# Fitting an antibody to a STAS domain

The target is a STAS domain-containing protein from Pseudomonadota, and the sequence used here may be just one of its domains. The site combines helical surface with loops bearing both acidic and hydrophobic side chains.

Target sequence: MQTLTIEDELTIFTAADQKPHLLAFLNSADDLEINLSKVEEMDTAGLQLLILIKREAAQADKKLRFVMHSKVVLEILELANLTTAFGDQVILAHNEE

The binder is an antibody Fv with a heavy chain (HC) and a light chain (LC), each numbered sequentially. Residues without either prefix belong to the target.

Starting design: VH: QVQLQESGPGLVKPSETLSLTCTVSGFNIGDHSHHWVRQAPGKGLEWLGVIDFLIFTFYNTPFTSRLTISVDTSKNQFSLKLSSVTAADTAVYYCARVGNYVIDHWGQGTLVTVSS VL: EIVLTQSPDFQSVTPKEKVTITCRASQSVGTSLHWYQQKPDQSPKLLIKHASTLHSGIPSRFSGSGSGTDFTLTINSLEAEDAATYYCQQQKRSQITFGQGTKLEIK

Folding the sequences together gives this model.
Amino acid sequence: MQTLTIEDELTIFTAADQKPHLLAFLNSADDLEINLSKVEEMDTAGLQLLILIKREAAQADKKLRFVMHSKVVLEILELANLTTAFGDQVILAHNEE
Amino acid sequence: QVQLQESGPGLVKPSETLSLTCTVSGFNIGDHSHHWVRQAPGKGLEWLGVIDFLIFTFYNTPFTSRLTISVDTSKNQFSLKLSSVTAADTAVYYCARVGNYVIDHWGQGTLVTVSS
Amino acid sequence: EIVLTQSPDFQSVTPKEKVTITCRASQSVGTSLHWYQQKPDQSPKLLIKHASTLHSGIPSRFSGSGSGTDFTLTINSLEAEDAATYYCQQQKRSQITFGQGTKLEIK
Repeated sequence: MQTLTIEDELTIFTAADQKPHLLAFLNSADDLEINLSKVEEMDTAGLQLLILIKREAAQADKKLRFVMHSKVVLEILELANLTTAFGDQVILAHNEE
Repeated sequence: QVQLQESGPGLVKPSETLSLTCTVSGFNIGDHSHHWVRQAPGKGLEWLGVIDFLIFTFYNTPFTSRLTISVDTSKNQFSLKLSSVTAADTAVYYCARVGNYVIDHWGQGTLVTVSS
Repeated sequence: EIVLTQSPDFQSVTPKEKVTITCRASQSVGTSLHWYQQKPDQSPKLLIKHASTLHSGIPSRFSGSGSGTDFTLTINSLEAEDAATYYCQQQKRSQITFGQGTKLEIK
């Protein structure tokens, strides 16, 4: 299993640069984890990037989970009503408050 | 070599729509987010908005009702439309791109004058 | 909206002097603050990114420091070609704002 940690921003200003790194990460293993604990700012463009990567992982038959959600990530997931769509891992991250 | 070039009419009448195109070369337009920034004569820089690789746009708050940014990846172009212009919209308009999380390349700018 | 206030607005400077320009943000921007140089009749050019990181190809006489609300651009030994207007820029909360600019002229 491989883990990648996203730091600082997941926003319209950074998502285009982050995309190739996340896509390369998908090719690194079949069991993958993205750590969101250090995301300090996120907007809807950042959310759509995570949705894209989740779709790409599913199409490539990879196991991908998002873990350790920061408060800003949880807030935007709740606003977008996507907490359940990102699976049981989002529920487990609640325990870190 | 990374290049961005603005084009469009240099003169626009009040109440009409200002329309500009940015043509890019030396990189894939779909791999970056792209900005419009303007500068009124003798004034500072004012950010107008951004479009990203997923065709999302964010606009500077005063412009949300008047501004449209769009992209045509087949032509390596992105565009600005600003409706209902006044003399206050007279400025040099720059297109720009993001690299390494920051605006790292700018076009040369094009002056647009709003006048009767 | 996060307002960036630069100081000074204008400075007349002598070559080889040390020049300091400040940028104050109305709210914390962390280290998400960048500096641009604009020479007359030219487009802006990136100098410093993320408060203190020198952009590729920029002379080492330029440096940046600060975090939160108070930031500084320093030119340690001014050269004649450094006569320009300098802008700080922030990108928090999906909005970009620029400082009003600091114009440097050679005496």

All structures and binding outcomes here are computer predictions rather than measurements. Each variant is made from, and compared with, the best design so far, called the incumbent.

## The heavy-chain loops

Does HC S33->T leave affinity intact? Yes, predicted affinity is about the same, and the start remains the incumbent. Threonine keeps the hydroxyl at this CDR-H1 position and adds a methyl group. Neither design docks reliably, so there are no contacts to compare.

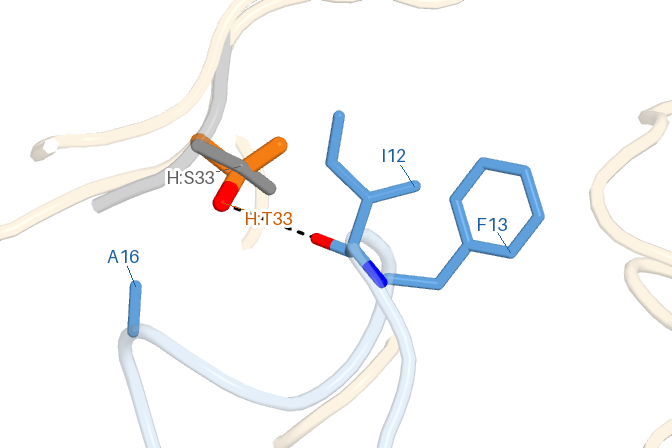
HC S33->T is shown with the old side chain in gray, the new one in orange, and target I12, F13 and A16 in blue. Throughout, dashed lines are the polar contacts of just the one model drawn; a bond that most other predictions lack is treated as absent in the text.

Should we expect HC F53->L to preserve binding or change it? Change it for the worse, the prediction says, so phenylalanine stays. Leucine offers less hydrophobic surface in CDR-H2, a plausible cost, though without a dependable pose this is only an inference.

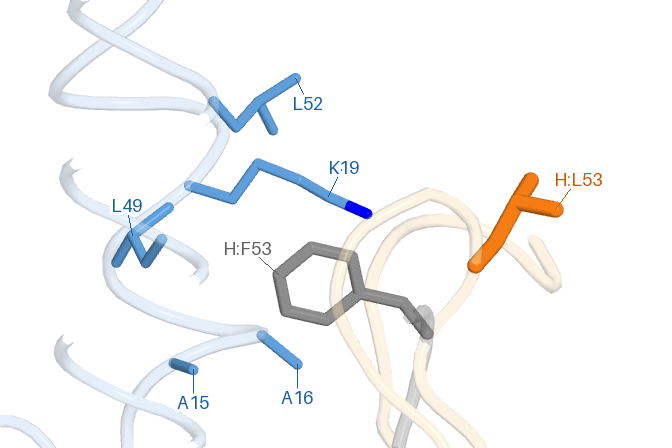
HC F53->L appears with target A15, A16, K19, L49 and L52.

Is HC V98->M positive, negative or null for affinity? Positive, as computed, and this variant becomes the incumbent. The complex now has a credible pose, with the CDR-H3 methionine resting against target F13. Its long, flexible side chain probably reaches the ring more easily than valine can.

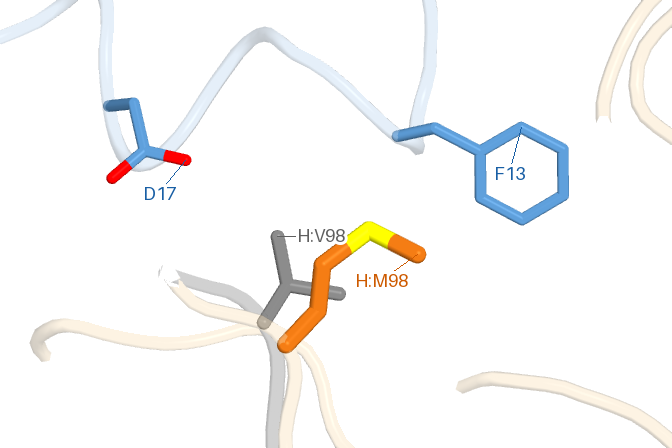
HC V98->M is drawn with target F13 and D17.

## CDR-H1 and the light-chain loops

Would HC S33->D / LC R93->Q be a gain or a loss for binding? A large predicted loss, and the pair is dropped. In the incumbent, HC S33 grazes target I12 and A16, while LC R93 in CDR-L3 makes a backbone hydrogen bond to E41. The variant no longer docks convincingly. Placing a carboxylate beside nonpolar residues could be costly, as could removing a positive charge near an acidic loop, but the two effects cannot be separated.

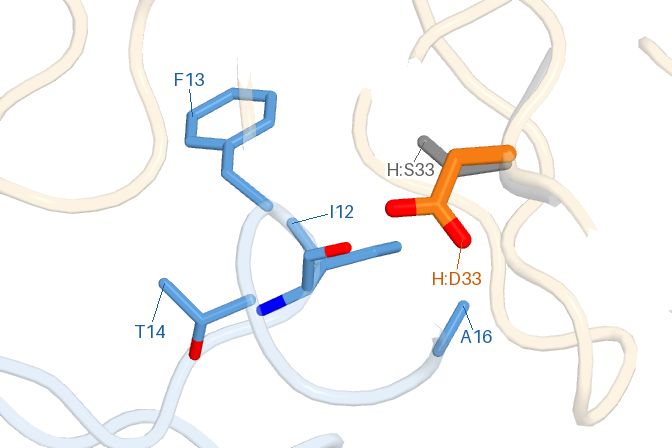
HC S33->D is laid onto the incumbent's pose beside target I12, F13, T14 and A16.

Does affinity survive LC S94->I? No, modelled affinity falls sharply, so serine is kept. This CDR-L3 serine hydrogen-bonds to target D43, whereas the isoleucine variant has no trustworthy pose. The likely trouble is a greasy side chain facing a carboxylate with no hydrogen bond to offer it.

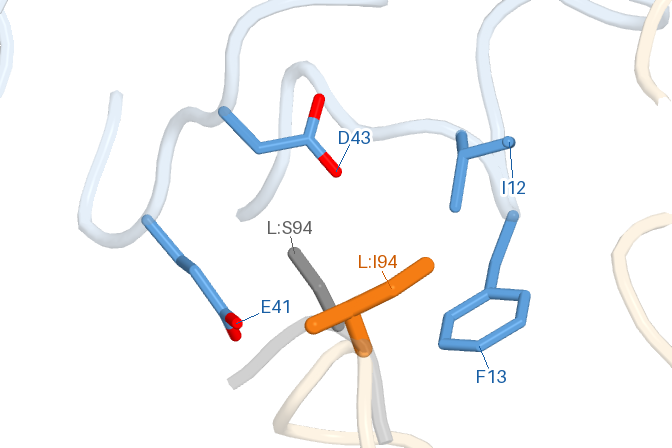
LC S94->I is superposed on the incumbent's pose with target I12, F13, E41 and D43.

Should HC H32->E leave binding as it is, or shift it? Shift it downward, by prediction, and histidine stays. The CDR-H1 histidine only brushes target A16. Glutamate brings a negative charge close to D17, and repulsion between them probably explains the decline.

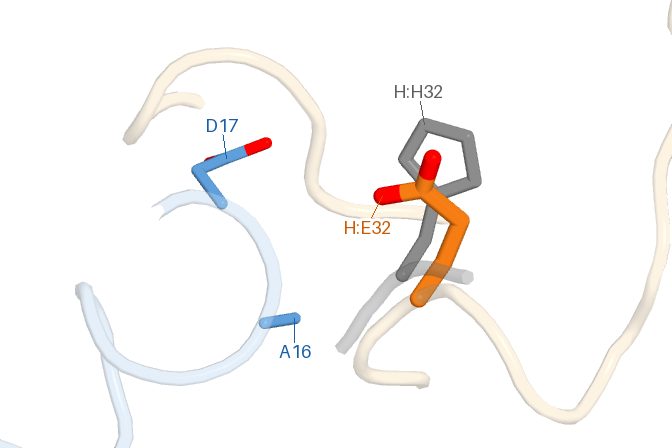
HC H32->E is shown beside target A16 and D17.

How would you rate LC S32->K for affinity: positive, negative or null? Positive in the model, making this the new incumbent. The CDR-L1 serine hydrogen-bonds to target E9, but lysine forms salt bridges with D8, E9 and E41. A long, positively charged side chain suits this acidic cluster, apparently enough to outweigh two contacts lost elsewhere: HC W47 against F13, and the salt bridge from LC K92 to E9.

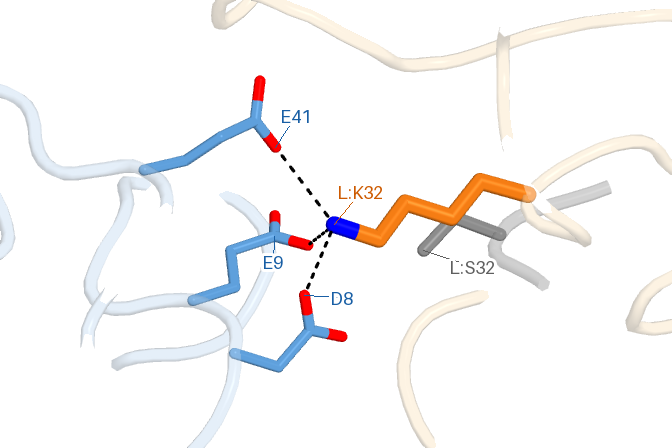
LC S32->K appears with target D8, E9 and E41.

Does binding gain or lose from HC L54->N / LC K32->S? It is predicted to lose, and neither replacement is retained. The CDR-H2 leucine lies against target Q48, where asparagine finds no lasting partner. The LC serine gives up lysine's salt bridges and merely skims E9. HC F56 also leaves T44 and A45, although HC W47 and HC V50 now meet F13 and LC K92 pairs with E9 again. The previous variant suggests that losing lysine matters, but the share due to asparagine is unknown.

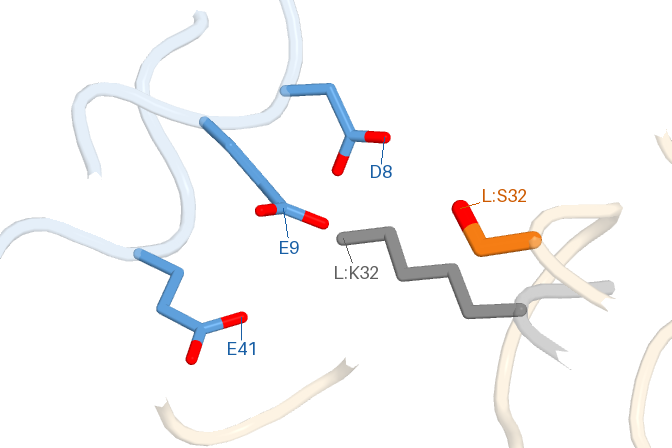
LC K32->S is drawn with target D8, E9 and E41.

## The heavy chain around target I12 and the helices

Does HC F58->Y leave affinity intact? Yes, computed affinity hardly moves, and the incumbent stands. Either ring at this CDR-H2 position sits against target I12 and D43. Tyrosine adds a hydrogen bond to the backbone of T44, which may only repay the cost of taking its hydroxyl out of water.

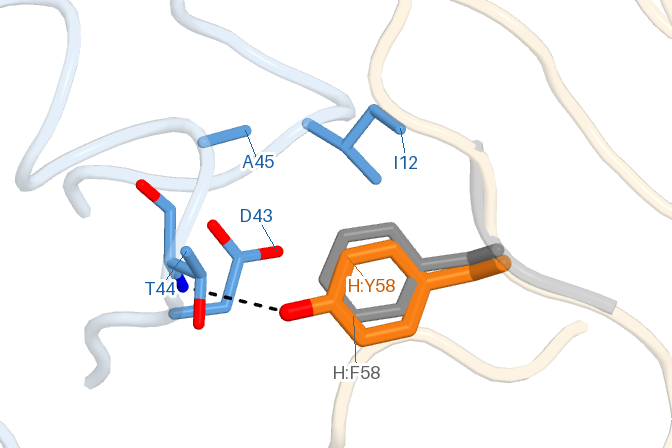
HC F58->Y is shown with target I12, D43, T44 and A45.

Would you expect HC N100->D to preserve binding or alter it? Preserve it, according to the prediction, so asparagine remains. Both residues make a backbone hydrogen bond from CDR-H3 to target D17. A bond through the backbone depends little on the side chain, which may explain why an acid is tolerated here.

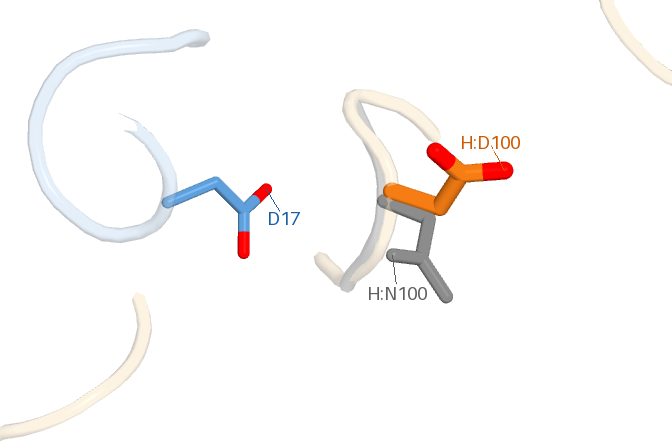
HC N100->D appears beside target D17.

Is HC I55->G positive, negative or null for affinity? The predicted effect is positive, and glycine is carried forward. Neither residue at this CDR-H2 position keeps a stable contact with the target, and HC Y101 loses its backbone hydrogen bond to D17, so the contacts do not explain the gain. Glycine may let the loop adopt a more comfortable shape.

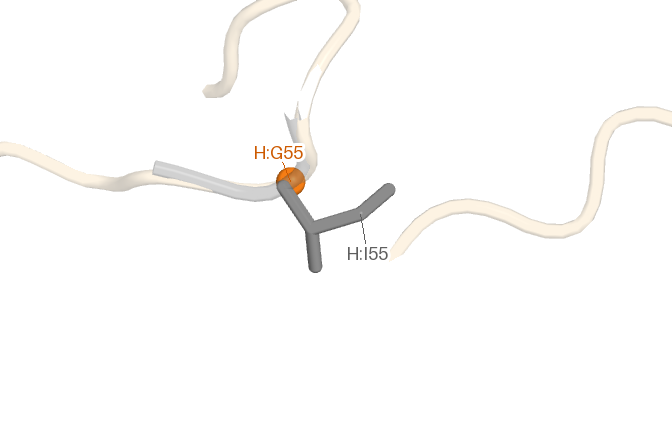
HC I55->G is shown with no target residue near enough to draw.

Would HC S33->L be a gain or a loss for binding? A heavy loss in the model, so serine stays. Its light touch on target I12 and A16 might seem to invite a hydrophobic residue, yet with leucine the complex has no reliable arrangement. The space is probably too tight. The smaller threonine makes little difference, though that comparison involves designs with uncertain poses.

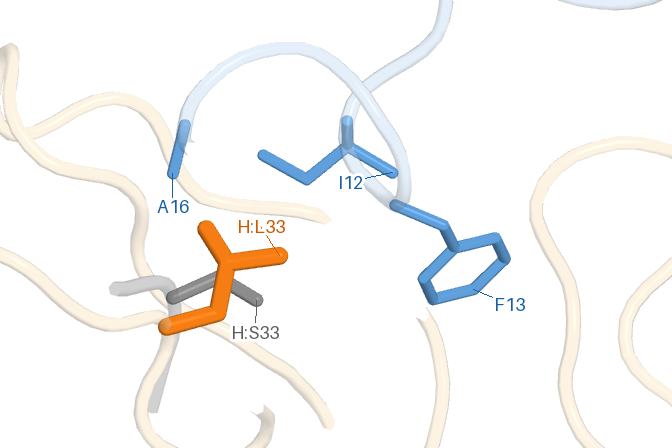
HC S33->L is drawn with target I12, F13 and A16.

Is affinity unchanged by HC F56->I / HC G99->A? No, predicted affinity rises, and both replacements enter the incumbent. In CDR-H2, phenylalanine leans on target Q48, while isoleucine nestles against I12, A45 and Q48. In CDR-H3, alanine grazes D17 just as glycine does. The branched isoleucine may fit this surface better, but neither replacement is tested alone, so the credit belongs to the pair.

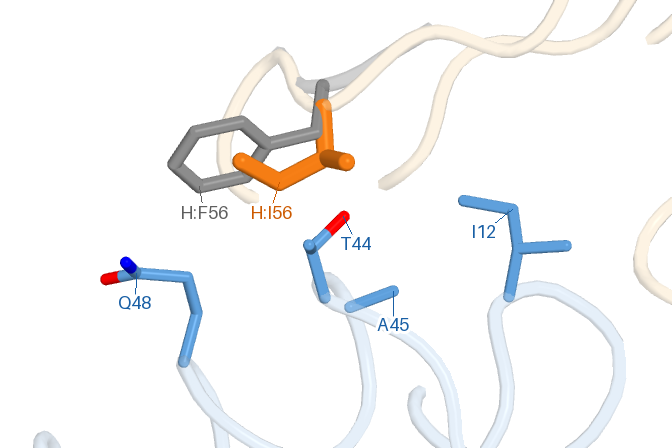
HC F56->I appears with target I12, T44, A45 and Q48.

Should we expect binding to hold or change with HC F53->G / HC N100->L? It is computed to change for the worse, and the pair is set aside. HC F53 covers target A15, A16 and K19, contacts that glycine cannot sustain. The new leucine keeps the backbone hydrogen bond to D17. Elsewhere, HC L54 leaves Q48 and LC K92 settles against E41. Losing the ring is a plausible cause, consistent with HC F53->L, although the CDR-H3 replacement may contribute.

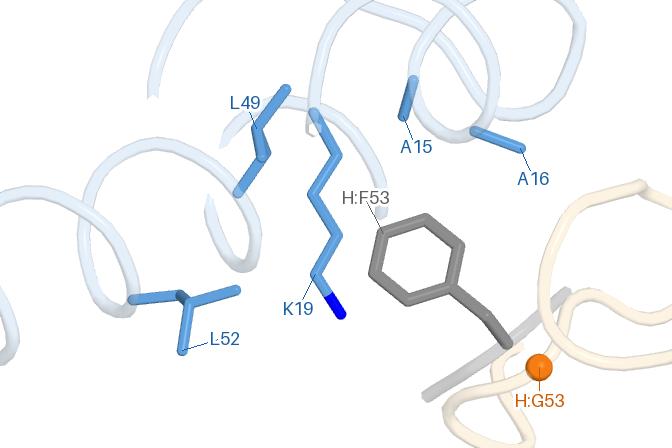
HC F53->G is shown with target A15, A16, K19, L49 and L52.

## Around target F13 and D43

How does HC S33->N / LC I96->P rate for affinity: positive, negative or null? Strongly negative, as modelled, so the incumbent holds. Where serine only brushes target I12 and A16, asparagine hydrogen-bonds to the I12 backbone. Proline in CDR-L3 touches F13 as isoleucine does, and HC W47, HC V50 and HC F58 join it there.

However, HC F58 and LC S94 both lose D43, and LC K32 loses its salt bridge to E41. The larger asparagine or the rigid proline may shift the binder away from these acids, a cost that extra packing on F13 apparently cannot cover.

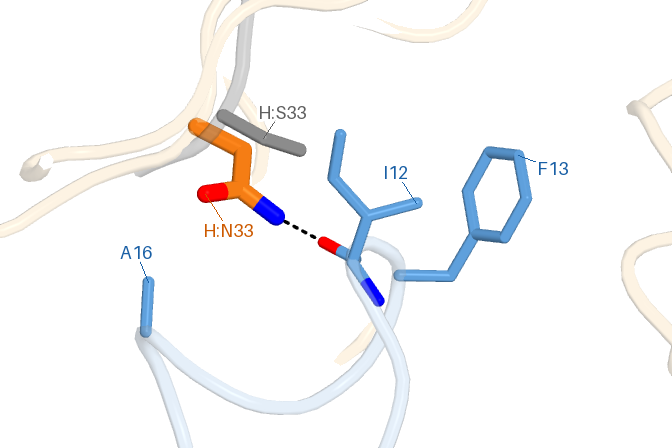
HC S33->N is drawn with target I12, F13 and A16.

Would LC S94->R bring a gain or a loss in binding? A predicted loss, and serine is retained. Despite their opposite charges, arginine simply lies against target D43, with no salt bridge to replace serine's hydrogen bond. HC I56 also loses I12, while HC Y101 regains its backbone bond to D17. Together with LC S94->I, this suggests that a small hydrogen-bond donor fits best here.

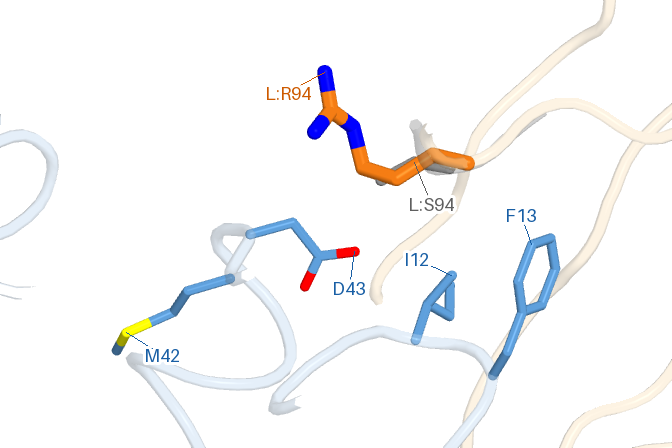
LC S94->R appears with target I12, F13, M42 and D43.

## The interface as a whole

The best design carries HC I55->G / HC F56->I / HC V98->M / HC G99->A / LC S32->K. It is predicted to bind far better than the start, with a confidently modelled interface.

Final design: VH: QVQLQESGPGLVKPSETLSLTCTVSGFNIGDHSHHWVRQAPGKGLEWLGVIDFLGITFYNTPFTSRLTISVDTSKNQFSLKLSSVTAADTAVYYCARMANYVIDHWGQGTLVTVSS VL: EIVLTQSPDFQSVTPKEKVTITCRASQSVGTKLHWYQQKPDQSPKLLIKHASTLHSGIPSRFSGSGSGTDFTLTINSLEAEDAATYYCQQQKRSQITFGQGTKLEIK

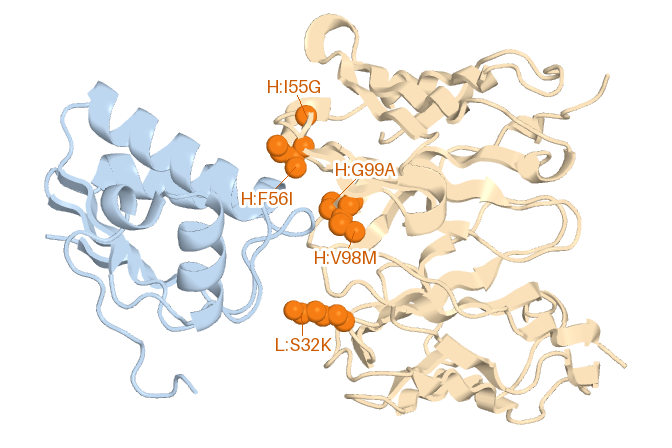
The whole final complex is shown with the target in pale blue, the binder in pale orange, and side chains that differ from the start as orange spheres.

The predictions favor a binder that surrounds the target's hydrophobic loop residues. F13 is met by the long, nonpolar HC M98, along with HC H35, LC Q91 and LC I96. I12 is met by HC V50, HC D52, the branched HC I56 and an aromatic ring at HC 58. Along the helices, HC F53 spreads its ring over A15, A16 and K19, and HC L54 rests on Q48. HC Y101 covers T14 and D17, while HC 100 supplies a backbone hydrogen bond to D17. Glycine is preferred to isoleucine at HC 55, away from the target.

For the acidic loops, the predictions favor lysine at LC 32 facing D8, E9 and E41, and a small hydroxyl at LC 94 for D43, with LC R93 adding a backbone bond to E41. They argue against bulk at HC 33 or LC 94, an acid at HC 32 beside D17, and removing the ring at HC 53.